# A helical minibinder against a DUF4258 protein

The starting design was a 76-residue minibinder that laid its second and third helices against a DUF4258 domain-containing protein from Halobacteriovoraceae. All the structures and outcomes described here were computed rather than measured.

Target: MGKPIRPTKKTDRELFRLINKMLSNGEYFFKRHAKSRQKDRAIRDLEVLDILEGKRNRNRHRNKRKDKYEIGNEDWNYCIEGNNLDKKKMRIIISFENGMIPIITVMWIE

Starting binder: MTEIEKKIKETIKNLDKILQENLSLEELKAQIALAFFFYYDFKEQELTPKEKELAEKLLEKAFQILQKAREKKAQQ

Predicted starting complex, target first:
Amino acid sequence: MGKPIRPTKKTDRELFRLINKMLSNGEYFFKRHAKSRQKDRAIRDLEVLDILEGKRNRNRHRNKRKDKYEIGNEDWNYCIEGNNLDKKKMRIIISFENGMIPIITVMWIE
Amino acid sequence: MTEIEKKIKETIKNLDKILQENLSLEELKAQIALAFFFYYDFKEQELTPKEKELAEKLLEKAFQILQKAREKKAQQ
């Protein structure tokens, strides 16, 4: 048996370009786990989307140390961080699958 | 028929209705997100072969709604 083949991670430029393009086309959805975390932690859909889109004053950035590949997945999990309008810091885990961006989980960070 | 099979069939039926409606671009985007949410939620469960087949039919409908949204965006 050979080593598992990992897809190539997206560069920062490619990642953010694709996020902006796909979100503008409505090519995203929140997974059940993300919806559960949102409910438990009072995180709104719009707060998540504003960060992912890179809206002004959200300080969108990638945390490459949180990149994770799980064998069998189409792509890596990517970690996007930013702030809501109240300056609360958020971490958002996304990927790319079936022409969509699954939003896998969300959380507040310090 | 299992409860999961019933839910997948119900979801497919709802997507078929959406495909017949003249929804706005924003309404289509909301339906796409919902369709993919259900697809992945069902796929996380242990499915029989028939349930897997139905889930893939659901995904096909989700792609049809996505295509409809892309066509509507191109008209703007």

Helix 2 crossed a target strand, with binder Phe36, Phe37 and Tyr40 gathered around target Phe29 and Lys31, and two acidic side chains pairing with target Lys31 and Arg32. Helix 3 met the target's loops at Glu27 and Asn98 to Met100. Each trial was made on, and compared with, the template, meaning the best design so far.

## The central strand and neighbouring loops

Trial 1 made the swap F37Q in the binder, replacing a ring that lay against target Lys31 and Arg32. The result was a far poorer predicted binder. Gln37 hydrogen-bonded to the backbone of target Phe30, but the packing was gone, as was binder Glu44's salt bridge to Lys31. A ring probably suits the long aliphatic stems of these basic residues better than an amide does.

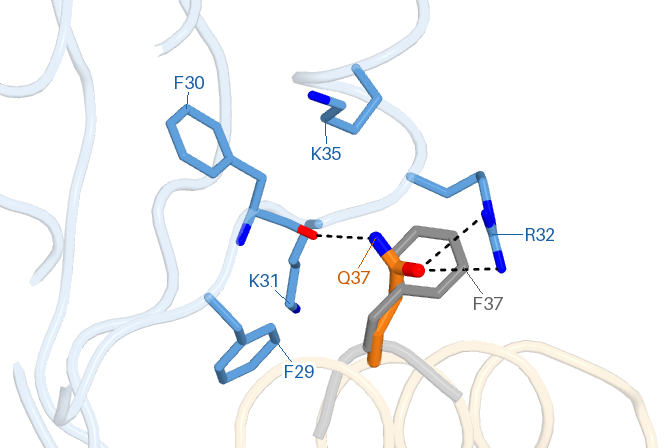
F37Q beside target Phe30, Lys31 and Arg32, with the old side chain gray, the new one orange and target residues blue. Each close-up shows one of several predicted models, with close polar atoms joined by dashes; only those that persist from model to model count as bonds in the text.

In trial 2, L66Q replaced a leucine resting on target Glu27 and Met100. The score was essentially level. Gln66 only grazed those residues and Gly99, suggesting that the leucine's packing contributed little.

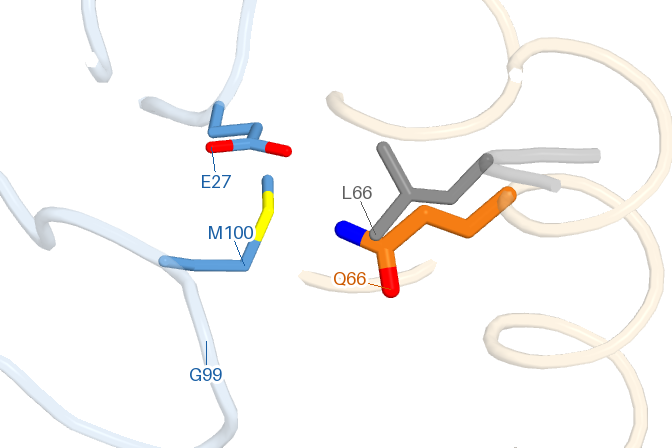
L66Q near target Glu27, Gly99 and Met100.

Trial 3 combined F37Q with K29N and L66Y. Besides the two sites just described, this altered binder Lys29, which hydrogen-bonded to the target's Ser24 backbone and lay along Asn25 and Gly26. The variant was far inferior by the score, with no reliable placement on the target. F37Q could have been enough to explain this, so little was learned about its companions.

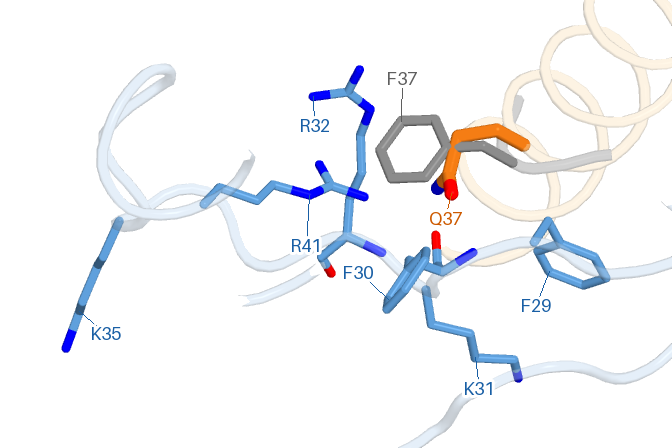
F37Q from trial 3, with target Phe29, Lys31 and Arg32.

Trial 4, F38I, changed a residue with no consistent target contact. Predicted binding stayed about the same. Ile38 also stayed clear of the target, and a new salt bridge between binder Lys43 and target Glu97 brought no evident benefit.

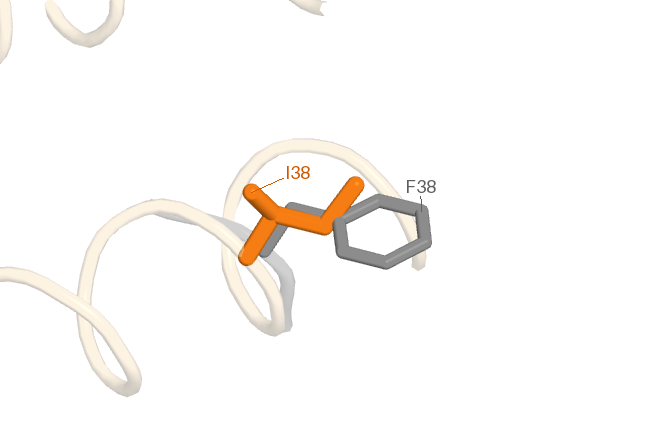
F38I, with no target residue near enough to draw.

Trial 5 reversed a charge with R70E, where the arginine had formed a salt bridge with target Glu27. By the score it was far inferior. Glu70 put one carboxylate near another, presumably turning attraction into repulsion.

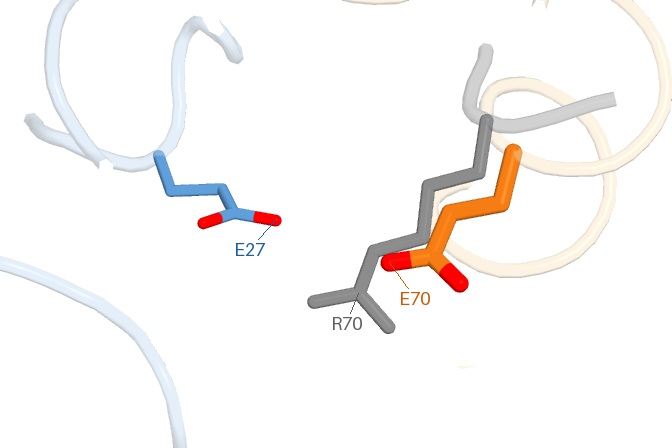
R70E opposite target Glu27.

In trial 6, A33L enlarged a small side chain that sat against target Phe29. This gave a much poorer predicted binder, although Leu33 touched both Tyr28 and Phe29. The contacts did not explain the loss; perhaps a branched hydrophobic group fitted awkwardly against the strand.

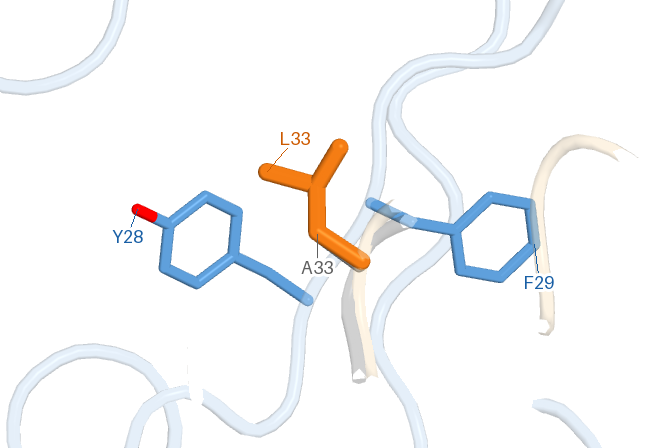
A33L beside target Tyr28 and Phe29.

## Helix 2 and its polar contacts

Trial 7 brought together Y40A, E44D and L59S. Binder Tyr40 had packed against target Phe29, Lys31 and Glu97 and hydrogen-bonded to Glu97 and Asn98; Glu44 paired with Lys31, and Leu59 brushed Asn98. The combination was inferior by the score. Ala40 kept only Phe29, Asp44 preserved the salt bridge, and Ser59 made no lasting contact. Elsewhere, binder Leu66 reached target Gly99 and binder Lys29 lost its backbone bond. Removing the tyrosine was the likeliest cause, though it was not tested alone.

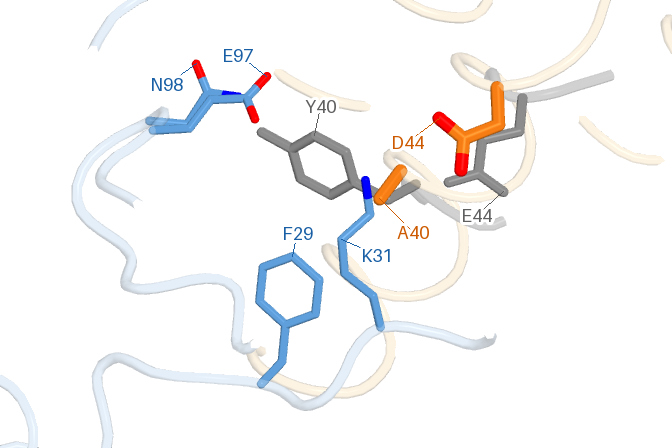
Y40A and E44D with target Phe29, Lys31, Glu97 and Asn98.

Trial 8, D41E, added one methylene to an aspartate that packed and formed a salt bridge with target Arg32. Predicted binding was far poorer. Glu41 retained both interactions, so the cause was unclear, though the longer side chain may have reached its partner less comfortably.

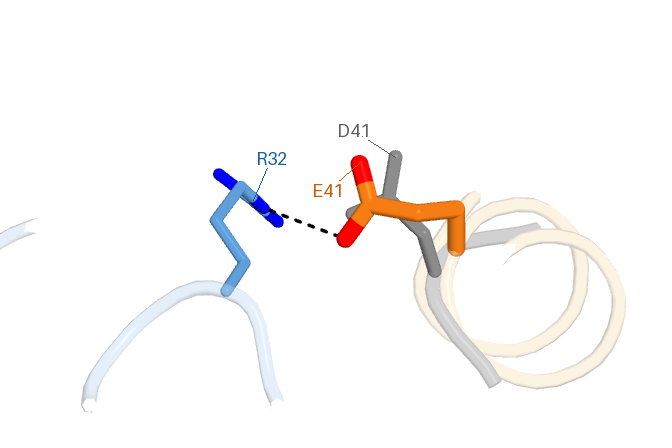
D41E facing target Arg32.

Trial 9 introduced Y39N at a tyrosine that only skimmed target Asn98. It proved far inferior by the score. Asn39 had no persistent contact, and the binder shifted on the target. The ring may have supported the binder's own helical packing, and asparagine also favors helices less.

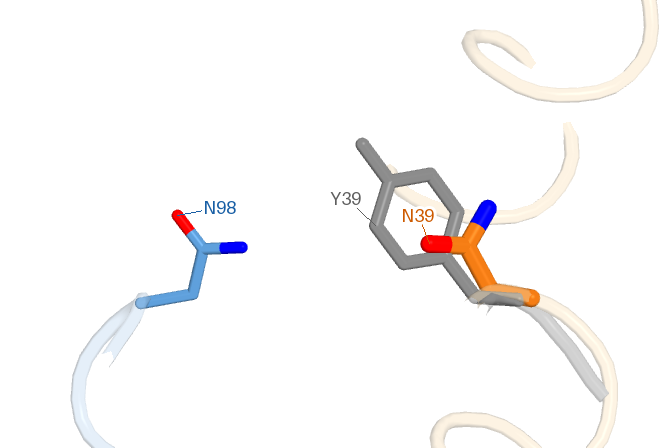
Y39N near target Asn98.

## The two ends of the contact surface

Trial 10 joined K29Y, Y40Q and D41N, altering the binder's contacts with target Ser24 to Gly26, with the Phe29 and Glu97 region, and with Arg32. The variant was a far poorer predicted binder and could not be placed with confidence. With three sites changed, no single swap could be blamed.

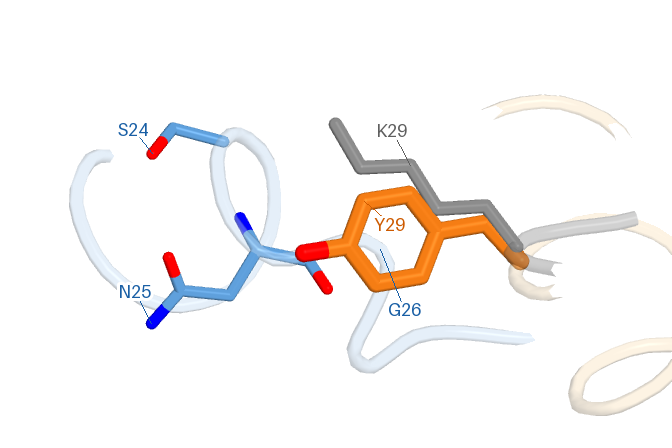
K29Y from trial 10, laid onto the template's pose beside target Ser24, Asn25 and Gly26.

Trial 11 grouped K29Y with E44L and K73D. Binder Glu44 had paired with target Lys31, while binder Lys73 hydrogen-bonded to Asn25, close to Lys29's site. This design was far inferior by the score, and its binding mode was again uncertain. Disturbing polar contacts at both ends may have been too much.

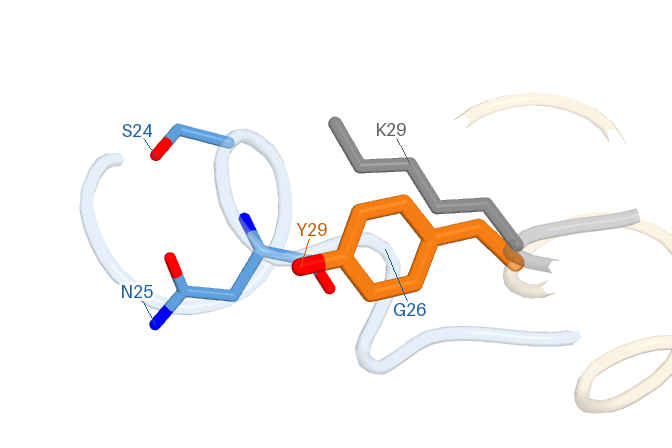
K29Y from trial 11, overlaid on the template's pose with target Ser24, Asn25 and Gly26.

In trial 12, F37G removed the side chain covering target Lys31 and Arg32. A far poorer predicted binder resulted. Gly37 scarcely reached target Phe29, binder Asp41 stopped packing on Arg32, and the Glu44 salt bridge disappeared again. Together with F37Q, this suggested that the ring helped hold the neighbouring charged groups in place.

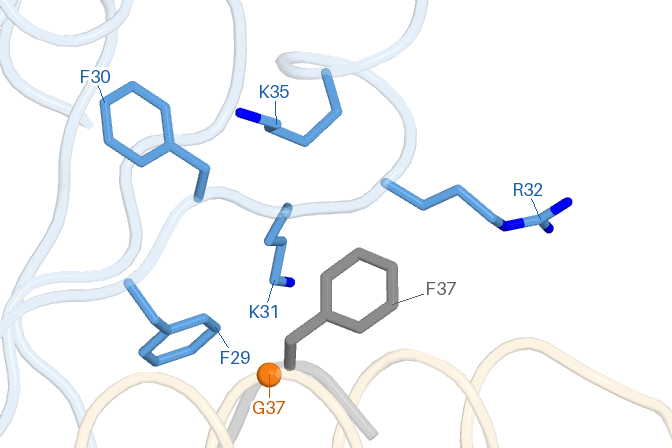
F37G beside target Phe29, Lys31 and Arg32.

Trial 13, K29G, stripped away the lysine that ran along target Ser24 to Gly26. It was inferior by the score, though less severely than F37G. Gly29 made no stable contact, implying that this edge rewarded a side chain able to reach it.

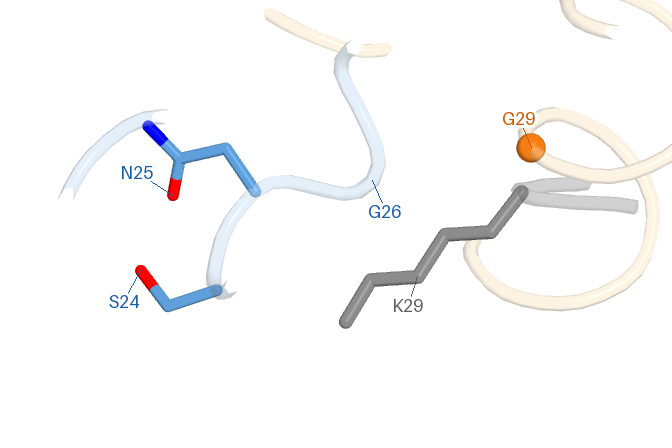
K29G opposite target Ser24, Asn25 and Gly26.

## The rim around target Asn25, Glu27 and Met100

Trial 14 tried L66M at the leucine touching target Glu27 and Met100. The score hardly moved. Met66 packed only against Met100, again pointing to a tolerant position.

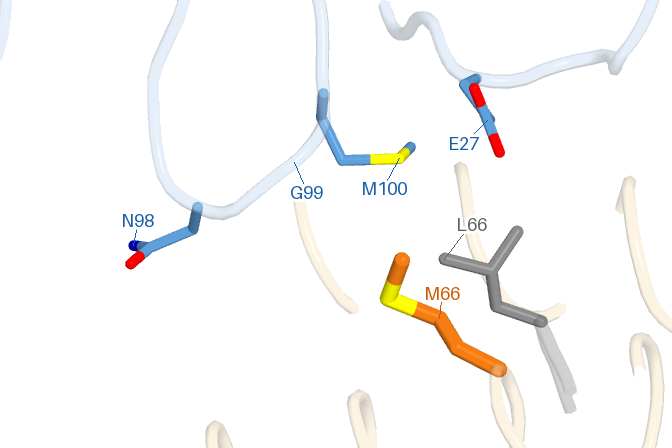
L66M near target Glu27 and Met100.

Trial 15 made K29Y alone, replacing the lysine bonded to the target's Ser24 backbone. This was a better predicted binder and became the template. Tyr29 still lay on Asn25 and Gly26 but bonded to the Asn25 backbone, while binder Lys73 picked up the Ser24 backbone. A flat, rigid ring probably covered the glycine-containing turn well, with its hydroxyl available for hydrogen bonding. The losses in trials 10 and 11 therefore probably came from the accompanying swaps.

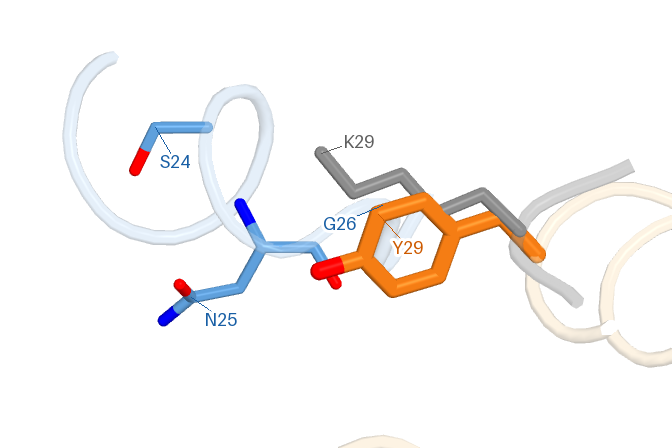
K29Y with target Ser24, Asn25 and Gly26.

Trial 16 added I32T, A33Q and L66K to the Tyr29 template, in which binder Ile32 and Leu66 touched target Met100 and Ala33 touched target Phe29. The trio was superior by the score and was carried forward. Thr32 stayed on Met100, and Gln33 packed against Tyr28 while bonding to the Gly26 backbone. Lys66 lay along Glu27 and Met100 and bonded to the Gly99 backbone. Binder Phe37 also reached target Lys35 and binder Lys43 paired with Glu97, although Tyr29 lost its bond to Asn25.

The new backbone hydrogen bonds plausibly helped, but no swap could be credited individually. Gln33 did suggest that size alone had not been the problem with Leu33.

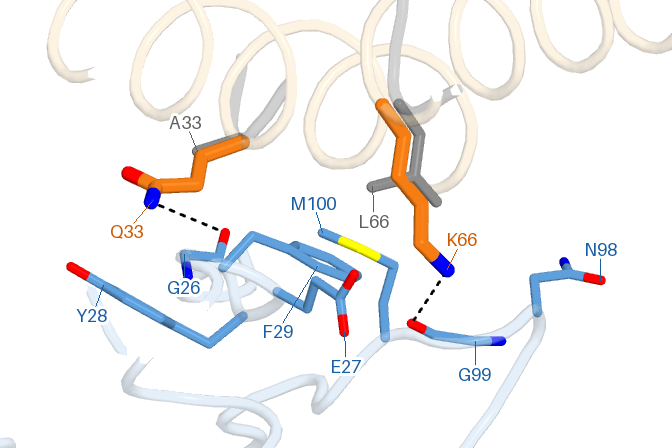
L66K and A33Q among target Gly26, Glu27, Tyr28, Gly99 and Met100.

Trial 17 applied R70Y to this template, replacing the arginine paired with target Glu27. It was about equal as a predicted binder, so Arg70 stayed. Tyr70 made no regular contact, but binder Lys66 took over the salt bridge. That backup, and the absence of repulsion, may explain the contrast with R70E.

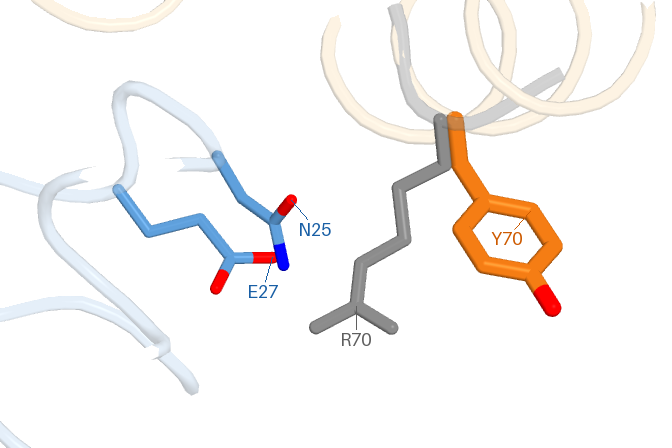
R70Y near target Asn25 and Glu27.

## The resulting interface

The best design came from trial 16 and carried K29Y, I32T, A33Q and L66K. It was a far better predicted binder than the start, with a confidently modelled interface in which Tyr29 bonded to the target's Ser24 backbone.

Final binder: MTEIEKKIKETIKNLDKILQENLSLEELYAQTQLAFFFYYDFKEQELTPKEKELAEKLLEKAFQIKQKAREKKAQQ

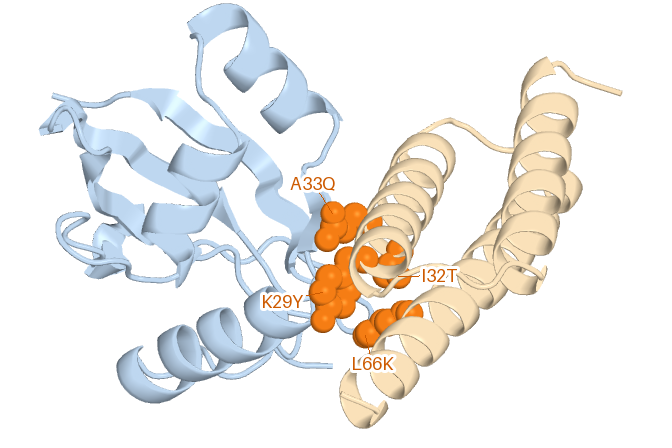
The final complex, with the target pale blue, the binder pale orange and the changed side chains as orange spheres.

## What the target wants

The predictions favor an aromatic centre on binder helix 2. Phe37 had the clearest support, covering target Lys31 and Arg32. Tyr40 probably mattered too, and Phe36, never varied, packed against target Phe29 and Met100. Beside them, the models favor a short aspartate at binder position 41 for target Arg32, retain an acid at 44 for Lys31, and prefer tyrosine to asparagine at 39 despite its marginal contact.

At the rim, they favor side chains that both pack and reach exposed target backbone: Tyr29, and Gln33 and Lys66 as a set with Thr32. Binder position 66 accepted several chemistries, and a positive charge from 66 or 70 appeared to suit target Glu27. The predictions argue against an acid at binder position 70, leucine at 33, glutamate at 41, glycine at 29, and glutamine or glycine in place of the ring at 37.